# Shaping a minibinder against a bacterial dUTP diphosphatase

Our target was a bacterial dUTP diphosphatase, an enzyme that hydrolyses dUTP and so helps keep uracil out of DNA.

Target sequence: MKILVKRINQAARLPVYNHPGDAGLDLFSCQAMTIDPGETAAVPTGLQLAIPFGYAGLVWDKSGLALQGIHRLAGVVDAGYRGEVKIVLTNLSQTPFVITSGMKIAQLLIQPVEIPEPVEVETLDETRRGEAGFGSTGLF

The starting binder, 79 residues long: RVEALRREIARNLSPRQFREAMRLVEAAGRQNGVNEDGPFASADDERAALQILYLLYMHFLRKGSPAYRQAKRELAALQ

Co-folded model of the target and the binder:
Amino acid sequence: MKILVKRINQAARLPVYNHPGDAGLDLFSCQAMTIDPGETAAVPTGLQLAIPFGYAGLVWDKSGLALQGIHRLAGVVDAGYRGEVKIVLTNLSQTPFVITSGMKIAQLLIQPVEIPEPVEVETLDETRRGEAGFGSTGLF
Amino acid sequence: RVEALRREIARNLSPRQFREAMRLVEAAGRQNGVNEDGPFASADDERAALQILYLLYMHFLRKGSPAYRQAKRELAALQ
Repeated sequence: MKILVKRINQAARLPVYNHPGDAGLDLFSCQAMTIDPGETAAVPTGLQLAIPFGYAGLVWDKSGLALQGIHRLAGVVDAGYRGEVKIVLTNLSQTPFVITSGMKIAQLLIQPVEIPEPVEVETLDETRRGEAGFGSTGLF
Repeated sequence: RVEALRREIARNLSPRQFREAMRLVEAAGRQNGVNEDGPFASADDERAALQILYLLYMHFLRKGSPAYRQAKRELAALQ
């Protein structure tokens, strides 16, 4: 399987697996910028993607950045999307988050997805879980 | 280039601002895997060090000041 990648900025880096068997392709900023404490920003990658139909691109955060209080928001890239891929990050820390050009800021998974037709019904079947959620099955 | 920029930062920030800026520069350098003082293994490393310095310099400058505008122009040239 291949995804087609177009660079629209000379500072853009192609997505790459860091190690064999990794689930996600590394994504990089093409722009130096800061995200101040409590702010949310869209970080440009300088990339456009052609993801095959029946798949989605899932943008996930990197654990090292998450530990520093840098969290990814949103991140579903549809197969038909041809705009620049931007990484939405929020800074929950107390210090400016500094991004340099070419810095790893996220990862991209290519996920098979079902595209169901939603069908409205008045009633649903009963299940063991029922309406229980949010840890309701836990013993602690 | 890095030394000249550090001297400019020292001239234009208060001593307290300069110490905080340099603390943040060091932290950003560790995060980016960059030795912000040099020697630089590559031109990419030097560019990253300059980007860190300009970004954190601008963080402490008054927005719209001549120094802020100049630093913003220099940063744009490093992209």

The site centred on the target's Ala32 to Asp36 and Thr95 to Met103, stretches of strand and loop, with helical Gln68 to one side. The binder met it mainly with its second helix (positions 24 to 32) and third helix (48 to 59). Nothing was measured in the lab: every structure was predicted, and each effect was judged by computation from the modelled interface.

## 1. Positions 28, 52 and 56

The first mutant put glycine in place of Ala28, phenylalanine in place of Ile52 and alanine in place of Leu56. It scored far below the starting design and had no reliable pose. Ala28 and Leu56 had packed on the target's Val98, and Ile52 on its Thr100. Shrinking two side chains while enlarging another may have spoiled that fit.

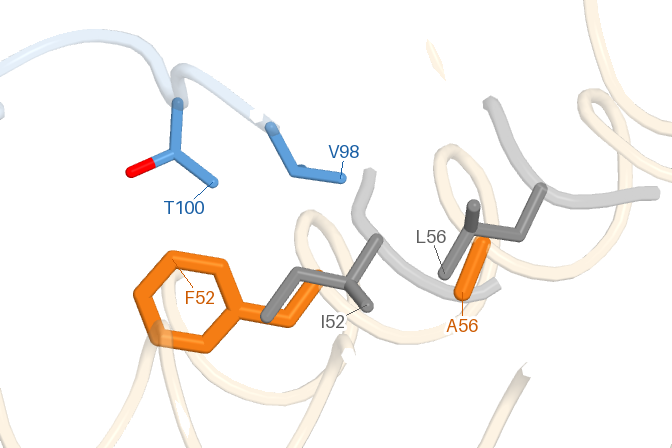
Phenylalanine in place of Ile52 and alanine in place of Leu56 near target Val98 and Thr100, with old side chains gray, new ones orange and target residues blue. Only one of the repeated predictions is pictured each time, with dashes for its possible hydrogen bonds; the text follows the consensus of the predictions, so the two can differ.

## 2. Positions 52 and 79

With arginine in place of Ile52 and glycine in place of Gln79, the binder ranked far lower, and its placement was uncertain. Arginine brought a long, charged chain to a packing position against the target's Thr100. Gln79 had hydrogen-bonded to target Ser101 and the Ala32 backbone. Either mutation could have been responsible.

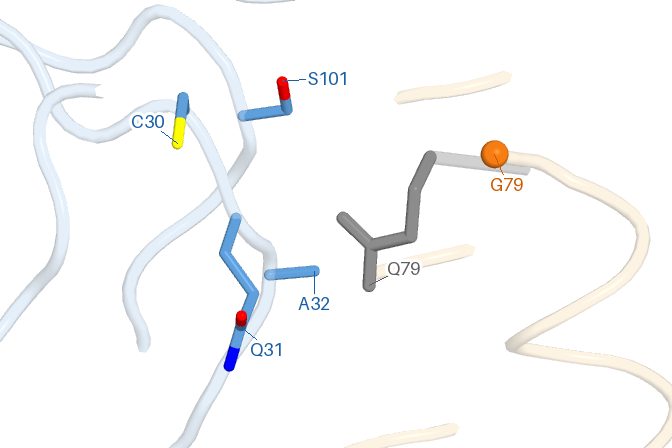
Glycine in place of Gln79, near target Gln31, Ala32 and Ser101.

## 3. Positions 31, 51 and 59

Methionine in place of Gln31, asparagine in place of Gln51 and arginine in place of His59 together scored far below the start. No dependable complex emerged. Methionine lacked the amide with which binder Gln31 had bonded to target Gln68, and asparagine may have been too short to reach target Ser101 as Gln51 had.

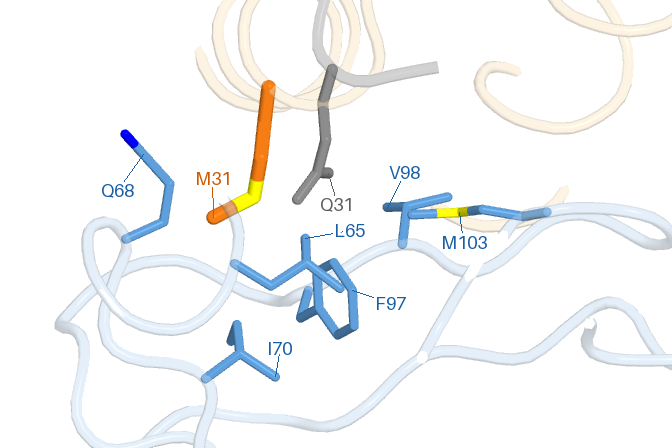
Methionine in place of binder Gln31, among target Gln68, Phe97 and Met103.

## 4. Positions 24, 59 and 75

Next came methionine in place of Leu24, arginine in place of His59 and lysine in place of Leu75, which ranked lower. Arg59 kept the contact with target Pro96 and added a salt bridge to Asp36. But Met24 lost the target's Thr95, and binder Gln31 left target Met103 while gaining a bond to the Val98 backbone. Position 75 remained marginal. A new charge pair did not guarantee a better design.

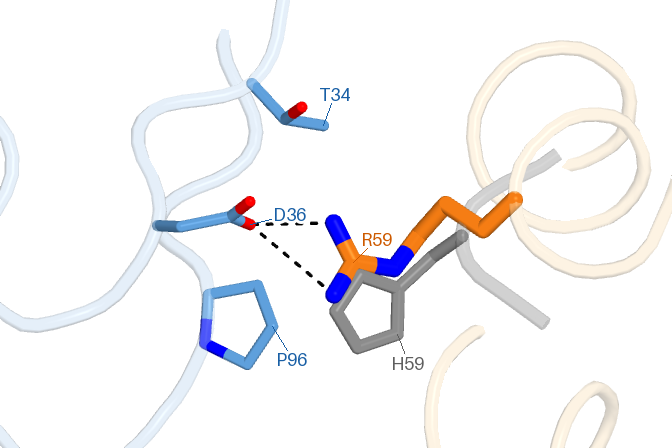
Arginine in place of His59, beside target Asp36 and Pro96.

## 5. Positions 32, 51 and 55

A mutant with glycine in place of Asn32, threonine in place of Gln51 and tyrosine in place of Leu55 fell far below the start, with no trustworthy pose. The original residues had bonded to the target's Thr100 and Ser101 and packed along its Ala32 to Thr34. Losing polar reach while adding a bulky ring plausibly disrupted that arrangement.

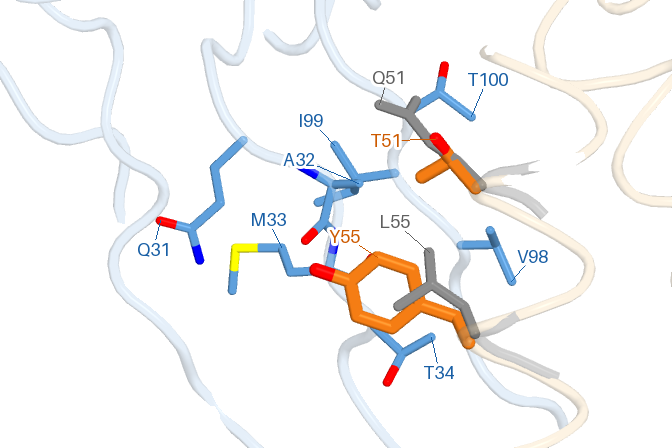
Tyrosine in place of Leu55 and threonine in place of Gln51, overlaid on the earlier pose near target Ala32, Met33 and Thr100.

## 6. Positions 24 and 32

Isoleucine in place of Leu24 and alanine in place of Asn32 also ranked far lower. The model could not place this binder with confidence. Alanine could not supply Asn32's side-chain hydrogen bond to target Thr100, and isoleucine, branching nearer the backbone, may have fitted target Thr95 and Pro96 less well.

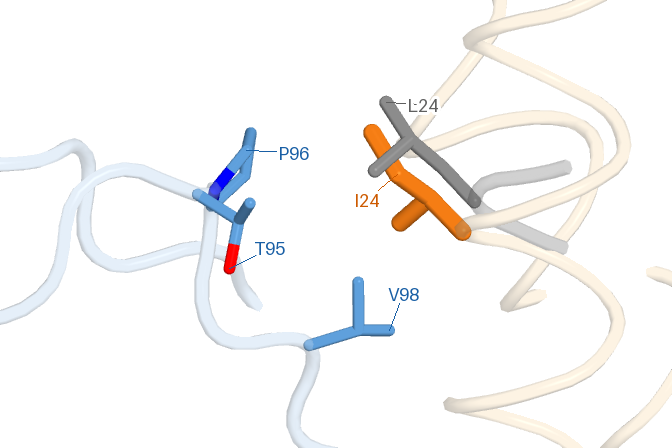
Isoleucine in place of Leu24, near target Thr95, Pro96 and Val98.

## 7. Positions 48 and 55

Serine in place of Ala48, with methionine in place of Leu55, scored below the start. Ser48 still rested on the target's Thr100, Met55 kept leucine's contacts and added target Val98, and binder Asn32 gained a bond to the Thr100 backbone. These contacts did not explain the drop.

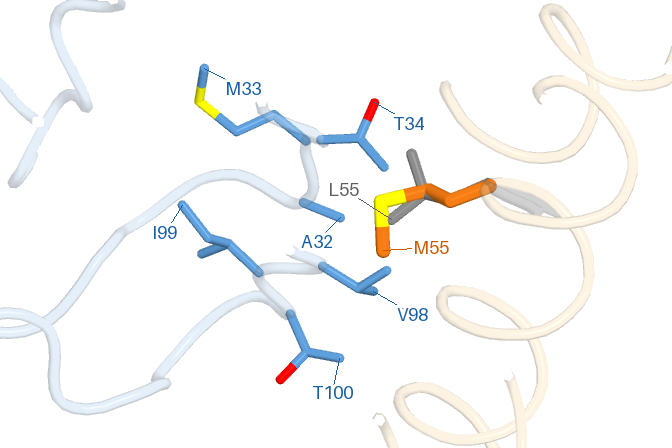
Methionine in place of Leu55, among target Ala32, Met33, Thr34 and Val98.

## 8. Positions 31, 32 and 51

Here we had isoleucine in place of Gln31, histidine in place of Asn32 and lysine in place of Gln51, and the mutant ranked far lower. Its binding position was unresolved. The replaced amides had bonded to target Gln68, Thr100 and Ser101, respectively. An amide both donates and accepts hydrogen bonds, in a geometry these replacements probably could not match.

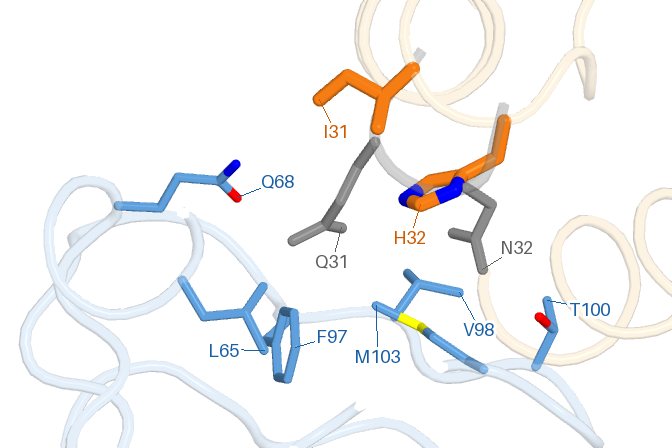
Isoleucine in place of binder Gln31 and histidine in place of Asn32, overlaid on the earlier pose near target Gln68, Thr100 and Met103.

## 9. Positions 28, 31 and 55

Valine in place of Ala28, serine in place of Gln31 and methionine in place of Leu55 scored far below the start, without a credible pose. Met55 had been compatible with docking in mutant 7, so suspicion fell on the others. Valine may have crowded the target's Val98, or serine fallen short of its Gln68 and Phe97.

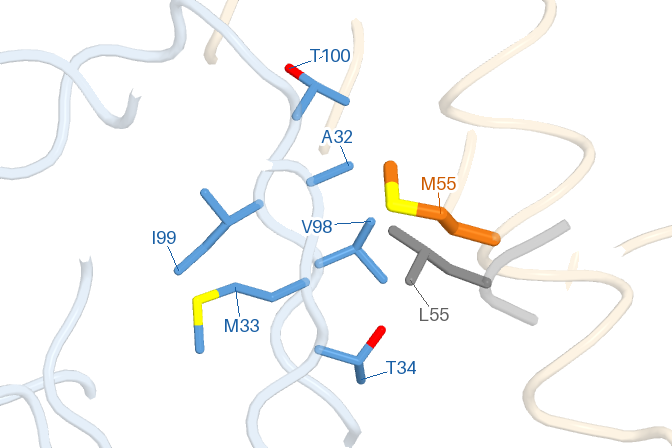
Methionine in place of Leu55, with target Ala32 to Thr34 and Val98 to Thr100.

## 10. Positions 59 and 79

Tyrosine in place of His59 and histidine in place of Gln79 ranked higher, and this mutant became the best design so far. Histidine at 59 had packed only on target Pro96, whereas tyrosine also covered Asp36 and Pro37. His79 made no lasting contact, and binder Gln51 lost one bond to target Ser101. The broader ring was the likelier source of the gain, though it was not tested alone.

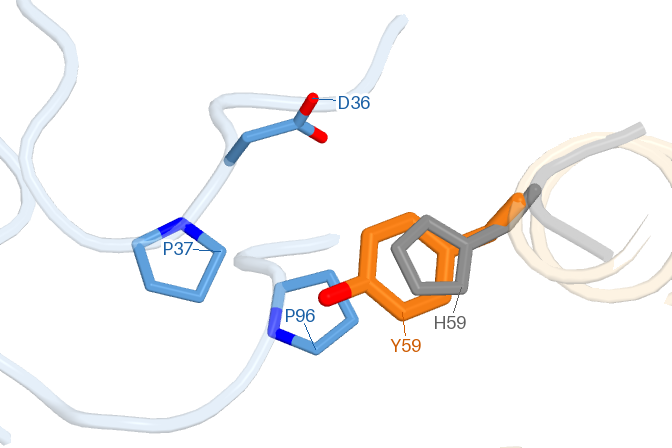
Tyrosine in place of His59, beside target Asp36, Pro37 and Pro96.

## 11. Positions 27 and 51

Adding histidine in place of Ala27 and glutamate in place of Gln51 scored above mutant 10, so both were carried forward. His27 only grazed the target's Gln68 and Thr95. Glu51 kept the packing on target Ala32 and the bond to the Ser101 backbone, a plausible job for a carboxylate. Binder Asn32 gained bonds to the target's Val98 and Thr100 backbone, which may have outweighed some packing lost elsewhere.

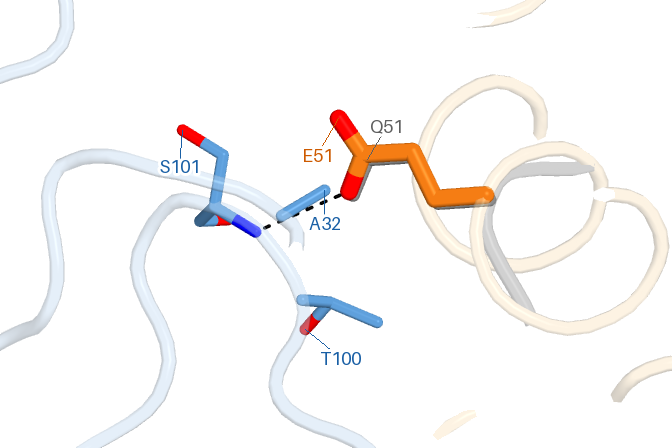
Glutamate in place of Gln51, near target Ala32, Thr100 and Ser101.

## 12. Positions 23 and 51

Lysine in place of Arg23 and isoleucine in place of Glu51 ranked far lower than the best design so far. Position 23 had no steady target contact either way. Ile51 lost the bond to target Ser101 and merely brushed Ala32, while binder positions 31, 32 and 48 each lost some packing. This suggested that position 51 needed a polar tip.

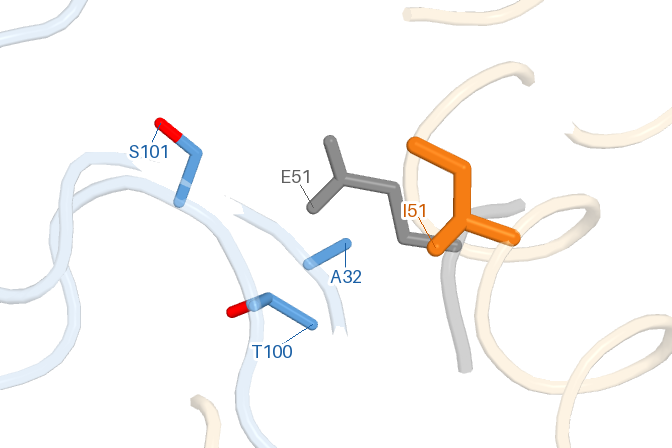
Isoleucine in place of Glu51, near target Ala32, Thr100 and Ser101.

## 13. Positions 27, 51 and 59

With arginine in place of His27, glutamine in place of Glu51 and histidine in place of Tyr59, the design scored below mutant 11. Arg27 stayed peripheral, and Gln51 kept the bond to the target's Ser101 backbone. His59 hydrogen-bonded to target Asp36 but gave up tyrosine's packing on Asp36 and Pro37. As in mutant 4, a polar link to Asp36 came with no overall gain.

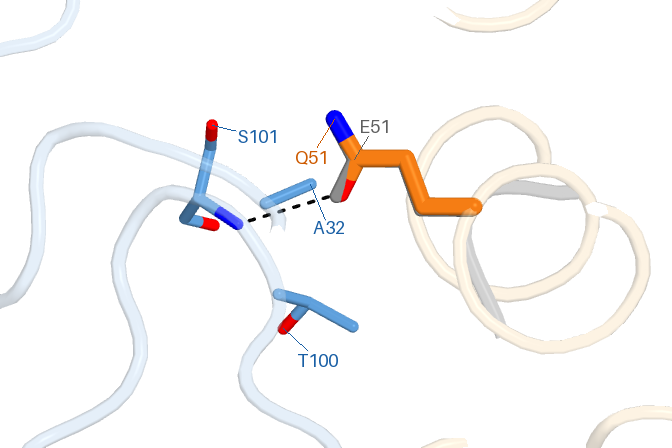
Glutamine in place of Glu51, near target Ala32, Thr100 and Ser101.

## 14. Positions 32, 51 and 56

The combination of lysine in place of Asn32, glutamine in place of Glu51 and isoleucine in place of Leu56 ranked far lower. Lys32 still bonded to the target's Val98 backbone but lost asparagine's bonds to Thr100. Ile56 lost target Pro96, and binder Gln31 lost target Phe97. Since Gln51 actually added a bond to target Ser101, the other mutations seemed the likelier causes.

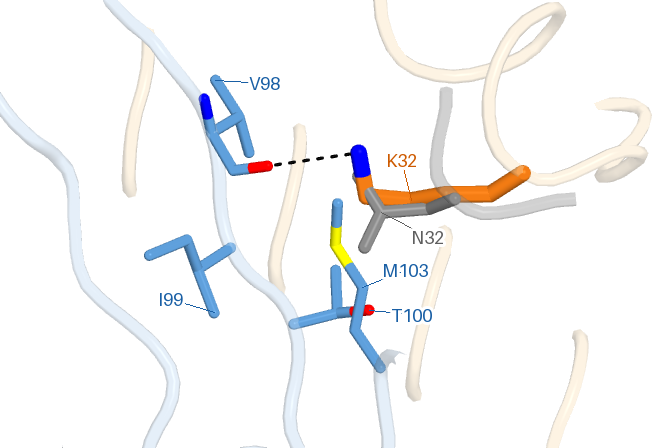
Lysine in place of Asn32, near target Val98, Thr100 and Met103.

## 15. Positions 35, 36 and 79

Aspartate in place of Asn35, methionine in place of Glu36 and glutamine in place of His79 scored above mutant 11, making this the best design so far. The binder's loop positions 35 and 36 held no steady target contact before or after. The restored Gln79 only skimmed target Ser101, and Tyr59 lost target Pro37. The contacts left this gain unexplained.

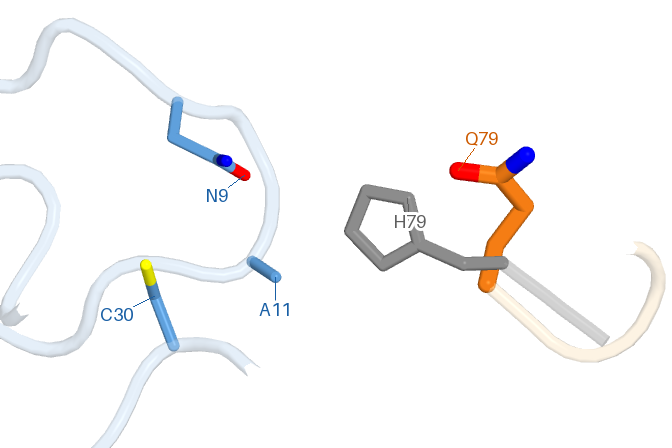
Glutamine in place of His79, with target Asn9, Ala11 and Cys30.

## 16. Positions 28, 55 and 75

Isoleucine in place of Ala28, tyrosine in place of Leu55 and phenylalanine in place of Leu75 ranked far lower than mutant 15. The prediction did not settle on a pose. All three added bulk. Ala28 and Leu55 had already packed against target Val98, so crowding there was plausible, whereas Leu75 had only grazed target Ala32.

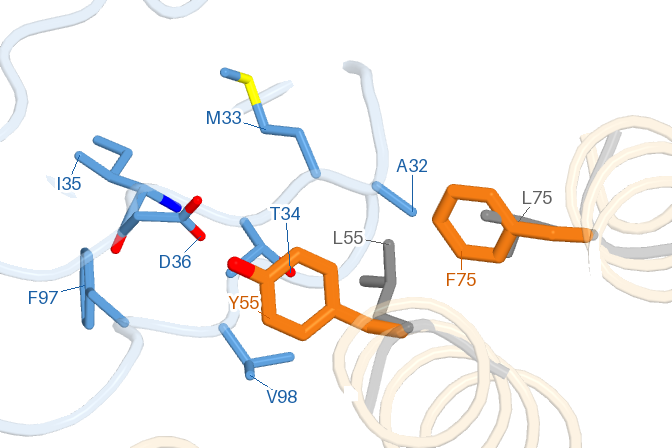
Tyrosine in place of Leu55 and phenylalanine in place of Leu75, overlaid on the earlier pose near target Ala32, Met33 and Val98.

## 17. Positions 47, 51 and 52

A mutant carrying lysine in place of Arg47, leucine in place of Glu51 and proline in place of Ile52 scored far below the best design so far and could not be docked reliably. Arg47 had made no steady target contact. Leucine lacked a polar tip for target Ser101, and proline may have bent the helix where Ile52 had packed on target Val98 and Thr100.

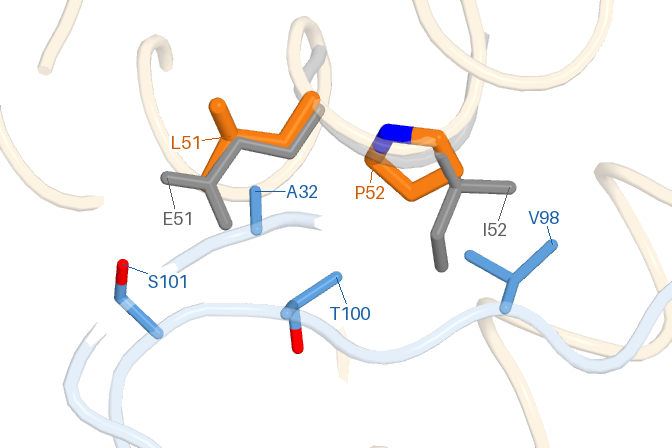
Leucine in place of Glu51 and proline in place of Ile52, near target Val98, Thr100 and Ser101.

## 18. Positions 55 and 59

Isoleucine in place of Leu55 and valine in place of Tyr59 ranked far lower. Ile55 retained leucine's contacts and added target Thr34, but Val59 lost the target's Asp36 and Pro96, and binder Ile52 slipped off target Val98. Valine was probably too short, although both new residues also branch near the backbone, which helices tend to disfavor.

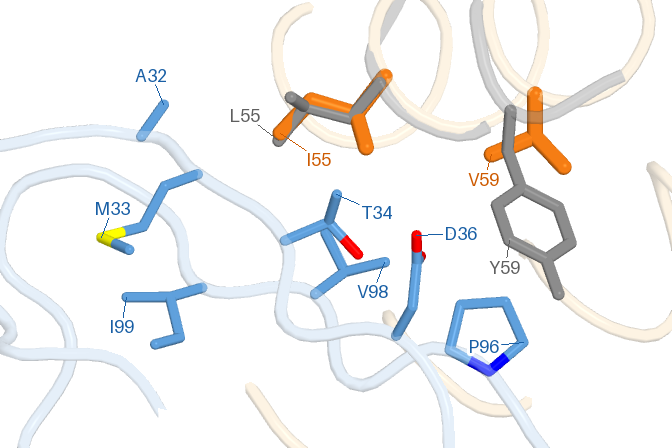
Isoleucine in place of Leu55 and valine in place of Tyr59, near target Met33, Asp36, Pro96 and Val98.

## What this target wanted

Mutant 15 was the best overall. It ranked far higher than the start and had a confidently predicted interface, carrying His27, Asp35, Met36, Glu51 and Tyr59, with Gln79 restored.

Final sequence: RVEALRREIARNLSPRQFREAMRLVEHAGRQNGVDMDGPFASADDERAALEILYLLYMYFLRKGSPAYRQAKRELAALQ

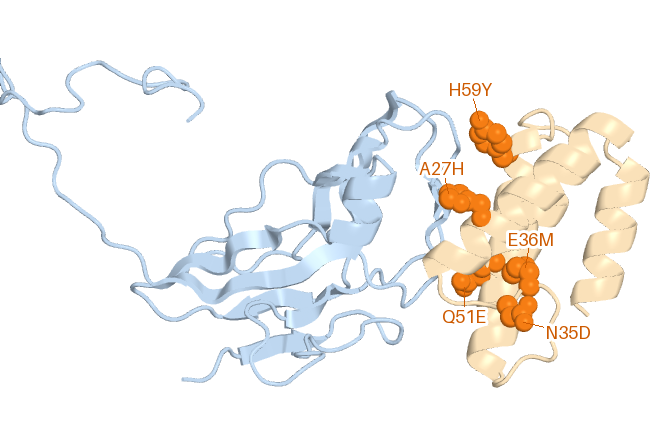
The final complex, with the target pale blue, the binder pale orange and side chains that differ from the start as orange spheres.

The predictions favored a snug, nonpolar centre. The binder's Ala28, Ile52, Leu55 and Leu56 surrounded target Val98, with Leu55 also reaching Ala32 and Met33. Binder Leu24 covered target Thr95 and Pro96, and little Ala48 sat on target Thr100.

Around that centre, they favored polar side chains of the proper reach: glutamine at 31 for target Gln68, asparagine at 32 for target Thr100 and the Val98 backbone, and glutamate at 51 for the target's Ser101 backbone, with glutamine also able to make that bond. At 59, they favored a broad aromatic ring across target Asp36 and Pro96.

Because mutations always came in groups, these preferences were inferences. With that caution, the predictions argued against resizing the residues around target Val98, replacing the amides at 31 and 32, putting a nonpolar residue at 51, shortening 59, or placing charge or proline at 52.